Client: Which surface does my 68-residue minibinder cover? The target is a Strongyloidea protein with a lipid-binding serum glycoprotein N-terminal domain.

Target: MNNGVHFSIKGAQFGASIKGRLEIGKKIRIARMSGEIKAKSESVNLDVKLVWNDFKFIPTVNMDSNVRVDFTHHLKPLKFLRKEIQKIVTSKVNSEVAKKITEAIEQQVNPRLQKLKEKMISMGYKEYDMEWTVQNNILRVVVKPKR

Starting binder: DYTITTDNATMTISRDRDEDGDEVLRAKITPKRKDSAEDYIEGLTLAIDFIEDAVEEGLPENIEIEIQ

Modelled complex:
């Protein structure tokens, strides 16, 4: 039995402001131009799959979004590259969101699961496991004896 | 009924009985923002903490948690 959690978030929104510095093998003037590249996602499908293995989730995260960018301050002349920059920013945003979610599972969720495993052993529940299911968009968990 | 509220989620704890009449400890966890992965992850950590508390009380098999 595959034990784990699979959830999707549609319409998730996030914004980012990235101070940009453009360095194209040219003089310092371009490297000193600063401004903000504001990115906003309008259509997000975030898919998170957590595979259960001995009180740990192994995450696989896929982010599919359409990111629109606006240029502010001294970066406004870059508007002629908008489509190419949007492709790069979209790829970057998708990977960074996936990375942050993966880190949250590994740094916030999995340590708690390990602590829970230790607690269950200390209370005499060494032969117990957890079963995670999703039904009707509701995540349910049941603590069950191992096979 | 007890309610625990964090910056990212609300958890309501109640005692109930299943269809067999056995006591069930239930938690309903509601992420504050439905389009926030952070709030869903907080809900997951709340569920795990709730299970740990229930194990300490000796009720590991009669726990139902839903995150919605």
């Amino acid at each position: 039995m595959n034990n784990g959690v699979h959830f999707s978030i549609k319409g998730a929104q996030f914004g980012a402001s990235i101070k940009g510095r453009l360095e194209i093998g040219k003089k310092i003037r371009i490297a000193r131009m600063s401004g903000e590249i504001k990115a906003k996602s309008e259509s997000v499908n975030l898919d998170v799959k957590l595979v259960w293995n001995d009180f740990k989730f192994i995450p696989t995260v896929n982010m599919d979004s359409n990111v629109r960018v606006d240029f502010t301050h001294h970066l406004k002349p870059l508007k002629f590259l908008r489509k190419e920059i949007q492709k790069i920013v979209t790829s970057k945003v998708n990977s960074e969101v996936a990375k942050k979610i993966t880190e949250a599972i590994e740094q916030q969720v999995n340590p708690r699961l390990q602590k829970l495993k230790e607690k269950m052993i200390s209370m005499g529940y060494k032969e117990y496991d957890m079963e995670w299911t999703v039904q009707n968009n509701i995540l349910r968990v049941v603590v069950k004896p191992k096979r | 009924d007890y309610t625990i509220t964090t910056d990212n989620a609300t958890m309501t704890i109640s005692r109930d009985r299943d269809e067999d009449g056995d006591e069930v400890l239930r938690a309903k966890i509601t992420p504050k923002r439905k389009d926030s992965a952070e709030d869903y992850i907080e809900g997951l950590t709340l569920a795990i903490d709730f299970i740990e508390d229930a194990v300490e009380e000796g009720l590991p098999e009669n726990i139902e948690i839903e995150i919605q």

Consultant: Its helix lies against the target's helical stretch from I101 to M123, and its last strand runs beside target residues I138 to V141. All structures and outcomes here are computed, not measured.

Client: For the first trial, would you expect Y40L, E52Y and E56L to help it engage?

Consultant: No, they should hinder it. Binder L40 reaches target F7 and L56 touches target K119, but Y52 gives up a salt bridge to target K115. The mutations share the blame, and the start remains the running best.

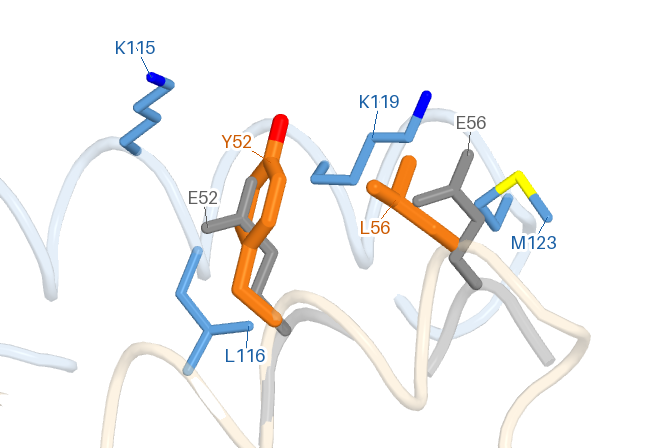
E52Y and E56L near K115, L116, K119 and M123, with old side chains gray, new ones orange and target residues blue. Only one of the repeated predictions is pictured each time, with dashes for its possible hydrogen bonds; the description keeps to bonds found in a majority of the models.

Client: Is binding lower or higher after P60N?

Consultant: Essentially the same, as predicted. The proline rests on target Y125, whereas asparagine only grazes target P145, so that proline contact seems dispensable. The start stays.

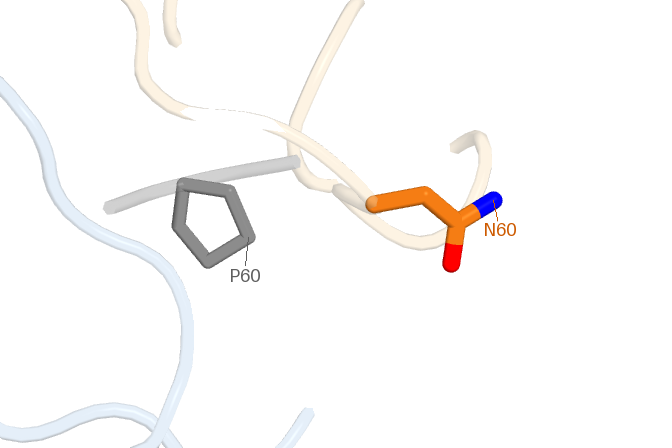
P60N, with the old binder laid onto the new pose.

Client: Would ordering E52Y, E61A and I67L give me a better binder?

Consultant: Yes, a better one by prediction, and the new running best. Y52 lies along target K115, L116 and K119, where a ring may suit the lysines' greasy stems. A61 drops a hydrogen bond to target Y128, while L67 keeps the backbone pairing with target L139. No single mutation can claim the gain.

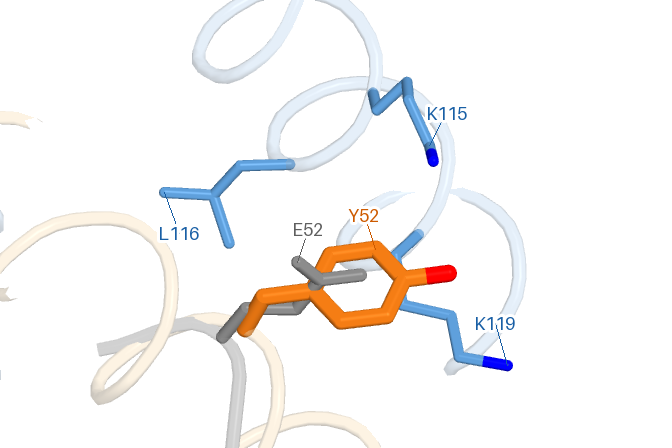
E52Y beside target K115, L116 and K119.

Client: Should I48M, N62Y and E64V help engagement?

Consultant: No, they should hinder it. M48 adds target W132 and Y62 adds target P145, but V64 cannot form the salt bridge to target R140. That loss may outweigh the additions.

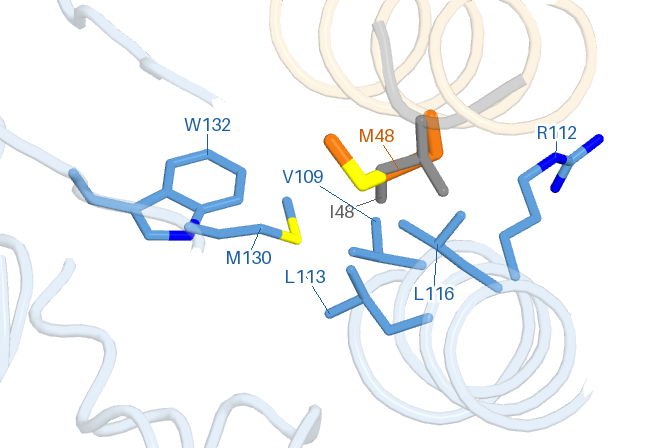
I48M among target R112, L113 and W132.

Client: Is binding lower or higher with I63Y, E64A and I65M?

Consultant: Predicted to be much lower. The strand pairing shifts, position 63 moving from target V143 to V141, and 65 from V141 to L139. The R140 bridge goes too, and the binder's helix loses several contacts, so the cause is ambiguous.

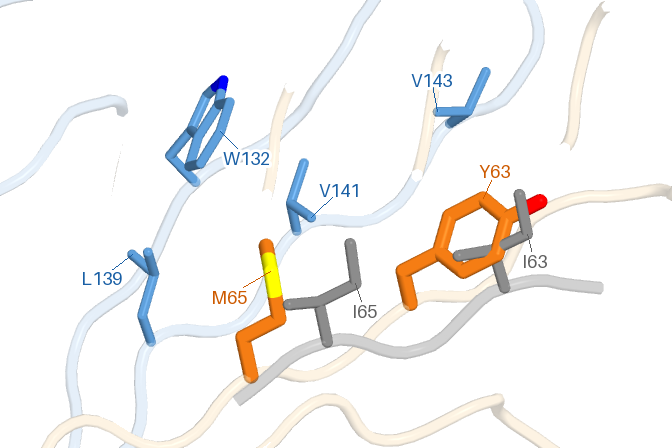
I65M and I63Y near target W132, L139, V141 and V143.

Client: Would V55P, L59E and E64M be a better order?

Consultant: No, far worse by prediction, with no reliable placement on the target. Proline may disrupt the helix where valine met target M120 and M123, glutamate puts charge where leucine met target Y125, and methionine cannot bridge to R140.

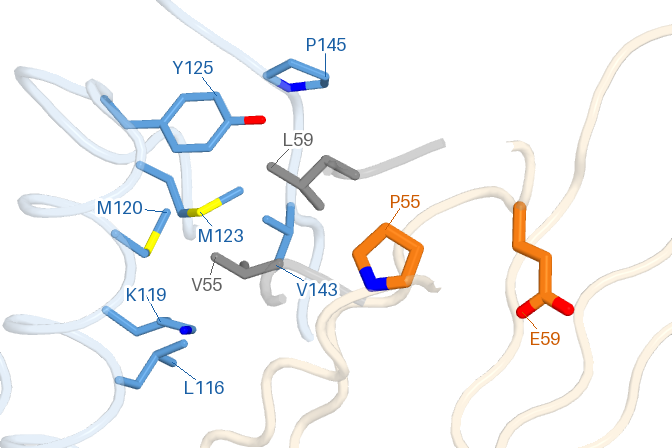
V55P and L59E laid onto the earlier pose, near target M120, M123, Y125 and P145.

Client: Would you expect I63V to help?

Consultant: Yes, it should, and it becomes the running best. V63 pairs with and leans against target V141, while binder I65 pairs with target L139. The smaller side chain may fit this shifted register well. The shift alone is no guarantee, since the I63Y variant shows it too.

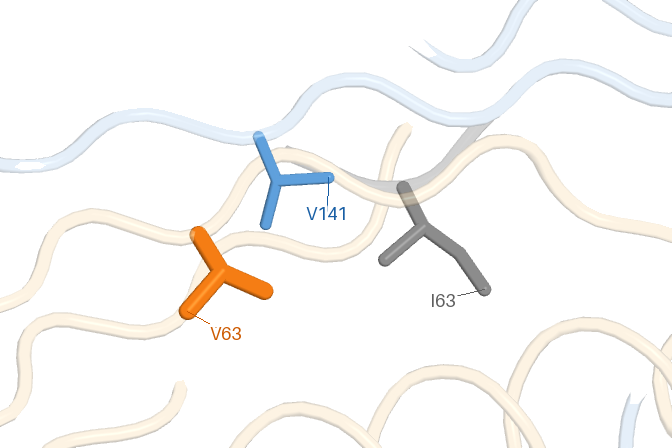
I63V beside target V141, with the old binder laid onto the new pose.

Client: Is binding lower or higher after D35S?

Consultant: Much lower, in the prediction. Aspartate only brushes target I9, and serine touches target A12. Farther off, binder L44 loses target W132 and V63 loses its side-chain contact with V141. The local contacts don't explain so large a drop.

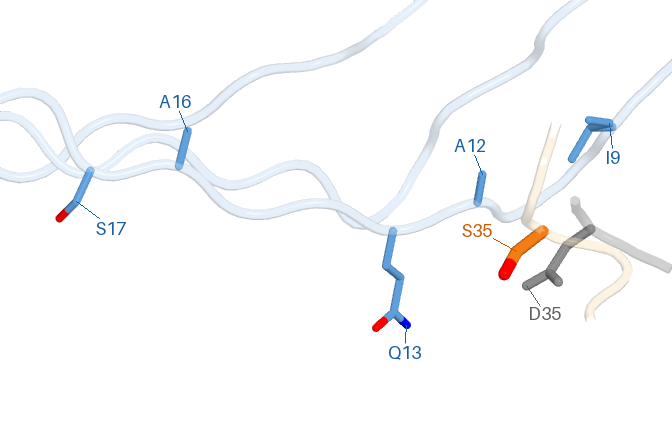
D35S near target I9, A12 and Q13.

Client: Would ordering A37L, L44F and A61F improve things?

Consultant: No, expect a far worse binder. L37 still meets target I101, and F44 extends to target F7, L50, F57 and L139. F61 gains target Y125 and Y128 but loses the backbone hydrogen bond to V143. The added bulk may displace the strand despite the extra contacts.

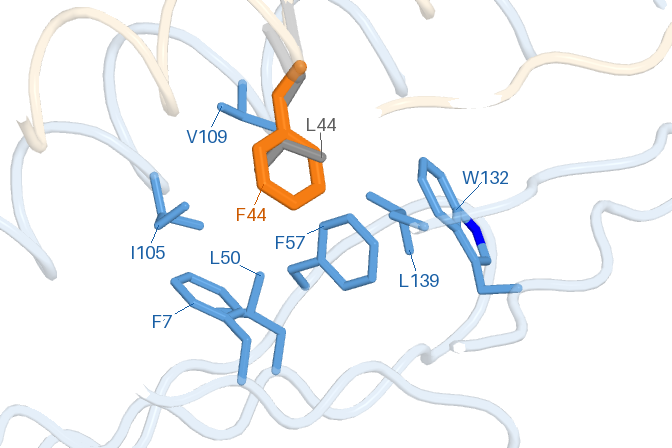
L44F among target F7, L50, F57, W132 and L139.

Client: Should Y40E help it engage?

Consultant: No, it should hinder engagement badly. Tyrosine covers target F7 and I9, while glutamate keeps only F7. A charge is probably costly against this hydrophobic patch.

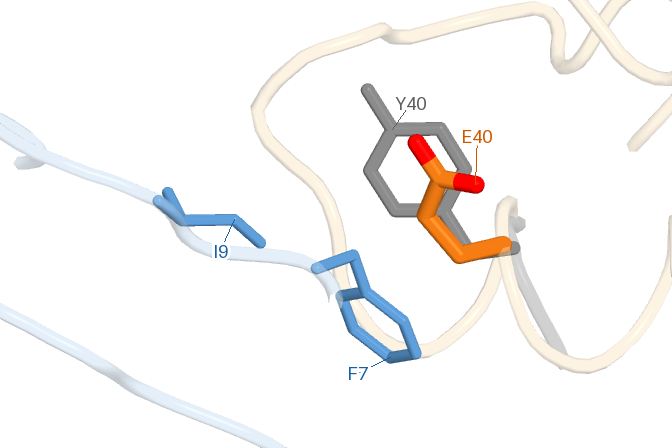
Y40E beside target F7 and I9.

Client: Is binding lower or higher with E56Y, G58L and A61M?

Consultant: Predicted to be much lower. Y56 forfeits the salt bridge that E56 now makes with target K119. Neither L58 nor M61 holds a lasting contact, and the backbone bonds to target V143 and V141 both disappear.

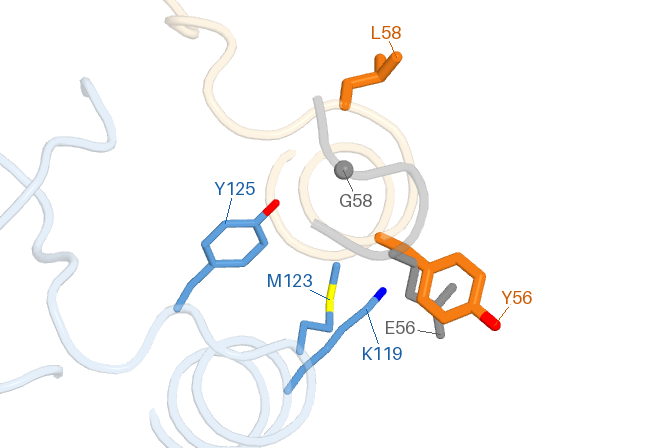
E56Y and G58L near target K119, M123 and Y125.

Client: Would T45Y be a better binder to order?

Consultant: No, a far worse one by prediction. Tyrosine keeps threonine's contacts with target Q108 and R112 and adds V109, but binder I41 loses target I105. The ring may be too large to sit between the helices.

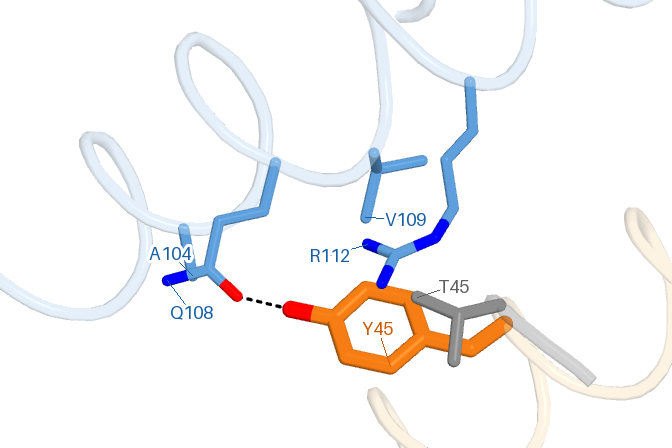
T45Y against target Q108, V109 and R112.

Client: Would you expect A27G, A37P and P60N to help?

Consultant: Yes, they should, and all three enter the running best. P37 extends alanine's contact with target I101 to I9 and L46. Position 27 stays off the interface, and N60 touches target K144. Binder D18 gains a salt bridge to K144, and D35 a backbone bond to target Q13. P37 is a plausible contributor, though it is not tested alone.

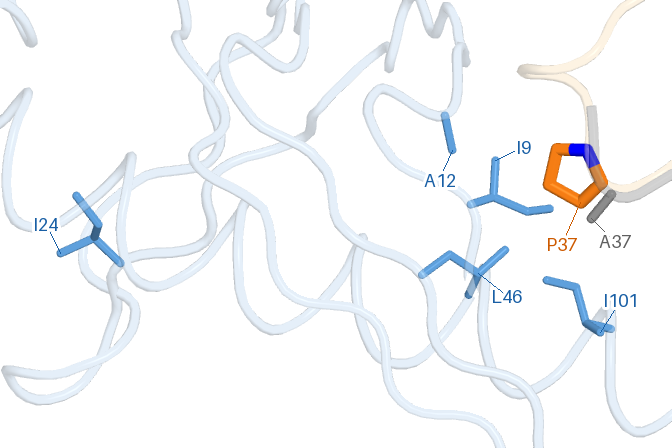
A37P among target I9, L46 and I101.

Client: Is binding lower or higher after D18Q, P37I and A61L?

Consultant: Much lower, as modelled. Q18 loses the K144 bridge, I37 trades target I9 for F7, and L61 touches V143 without the backbone bond. Binder D35 also lets go of Q13. Any of these could matter.

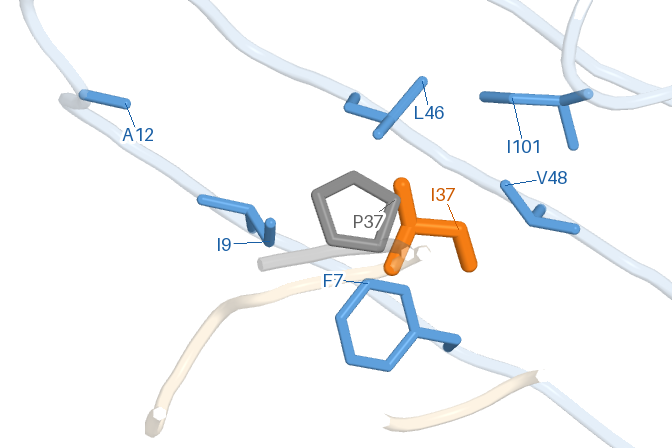
P37I near target F7, I9, L46 and I101.

Client: Would ordering E56L alone give me a better binder?

Consultant: No, a worse one is predicted. Leucine still touches target K119 but cannot pair with its charge, which suggests the salt bridge matters. The distant links to K144 and Q13 are also lost.

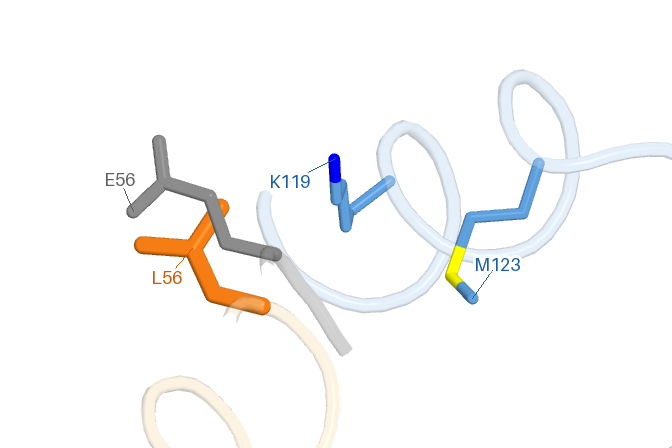
E56L beside target K119 and M123.

Client: Should T45A, I51W and Y52Q help engagement?

Consultant: No, they should hinder it greatly. A45 loses target Q108, and Q52 loses target K115 and L116. W51 adds target W132, but binder L44 loses it, perhaps crowded out.

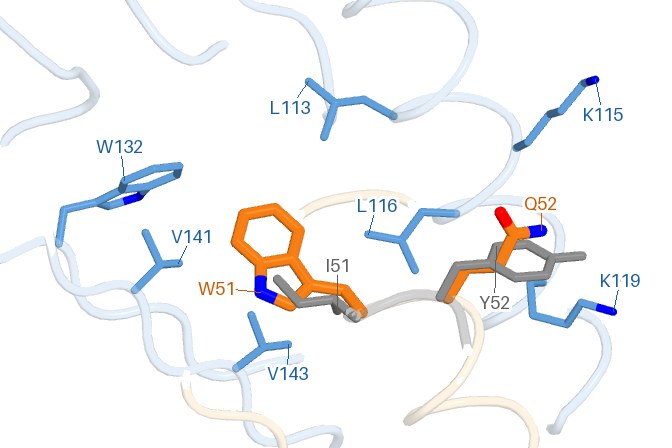
I51W and Y52Q near target K115, L116, K119 and W132.

Client: Is binding lower or higher after E56D?

Consultant: Neither; the prediction is essentially unchanged. Aspartate keeps the bridge to target K119, so charge seems to count more than length here. The running best keeps E56.

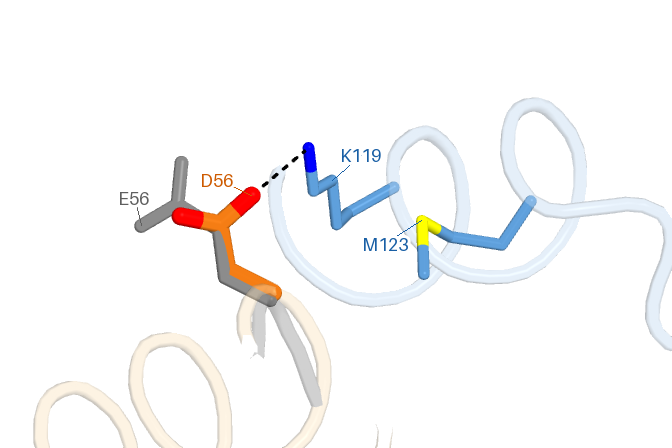
E56D beside target K119 and M123.

Client: Would I48K, V63L and E64L be a better order?

Consultant: No, far worse by prediction, and the complex has no dependable arrangement. Lysine puts positive charge where isoleucine met target R112 and L113, which is probably unwelcome. L63 enlarges the residue against V141, and L64 removes the acid facing R140.

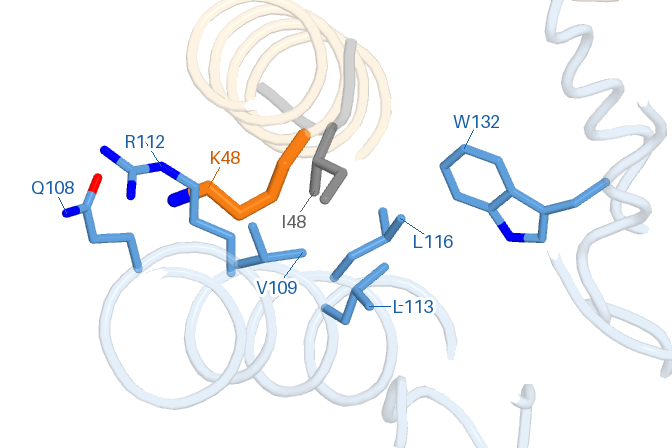
I48K laid onto the earlier pose, near target R112 and L113.

Client: Which design comes out best overall?

Consultant: The one carrying A27G, A37P, E52Y, P60N, E61A, I63V and I67L. It is predicted to bind far better than the start, with a confidently modelled interface.

Final binder: DYTITTDNATMTISRDRDEDGDEVLRGKITPKRKDSPEDYIEGLTLAIDFIYDAVEEGLNANVEIELQ

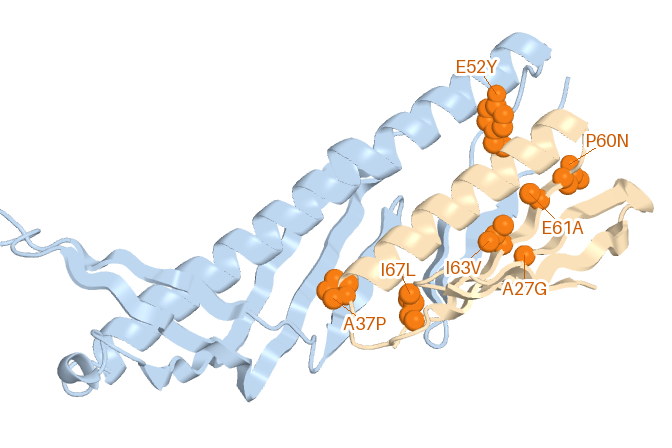
The final complex, target pale blue and binder pale orange, with side chains that differ from the start as orange spheres.

Client: What does this target want from a binder?

Consultant: The predictions favor a largely hydrophobic helix face. Binder P37 and Y40 cover the patch around target F7, I9 and I101, while I41, L44, I48, I51 and V55 follow the target's helix from A104 to M120. Modest threonine suits position 45, and Y52 lies over target L116.

They also favor a strand whose backbone pairs through binder A61, V63, I65 and L67 with target V143, V141, L139 and N137. Around these, binder acids meet target bases: D18 with K144, D49 with R112, E56 with K119, and E64 with R140. Aspartate serves equally at 56, and D35 is worth keeping.

They disfavor glutamate at 40, tyrosine at 45 and leucine at 56. Larger residues at 44, 51, 61 or 63, lysine at 48, proline at 55 and loss of the acid at 64 also look risky, though those appear only in combinations. Extra contacts seldom seem to repay a lost salt bridge or backbone bond.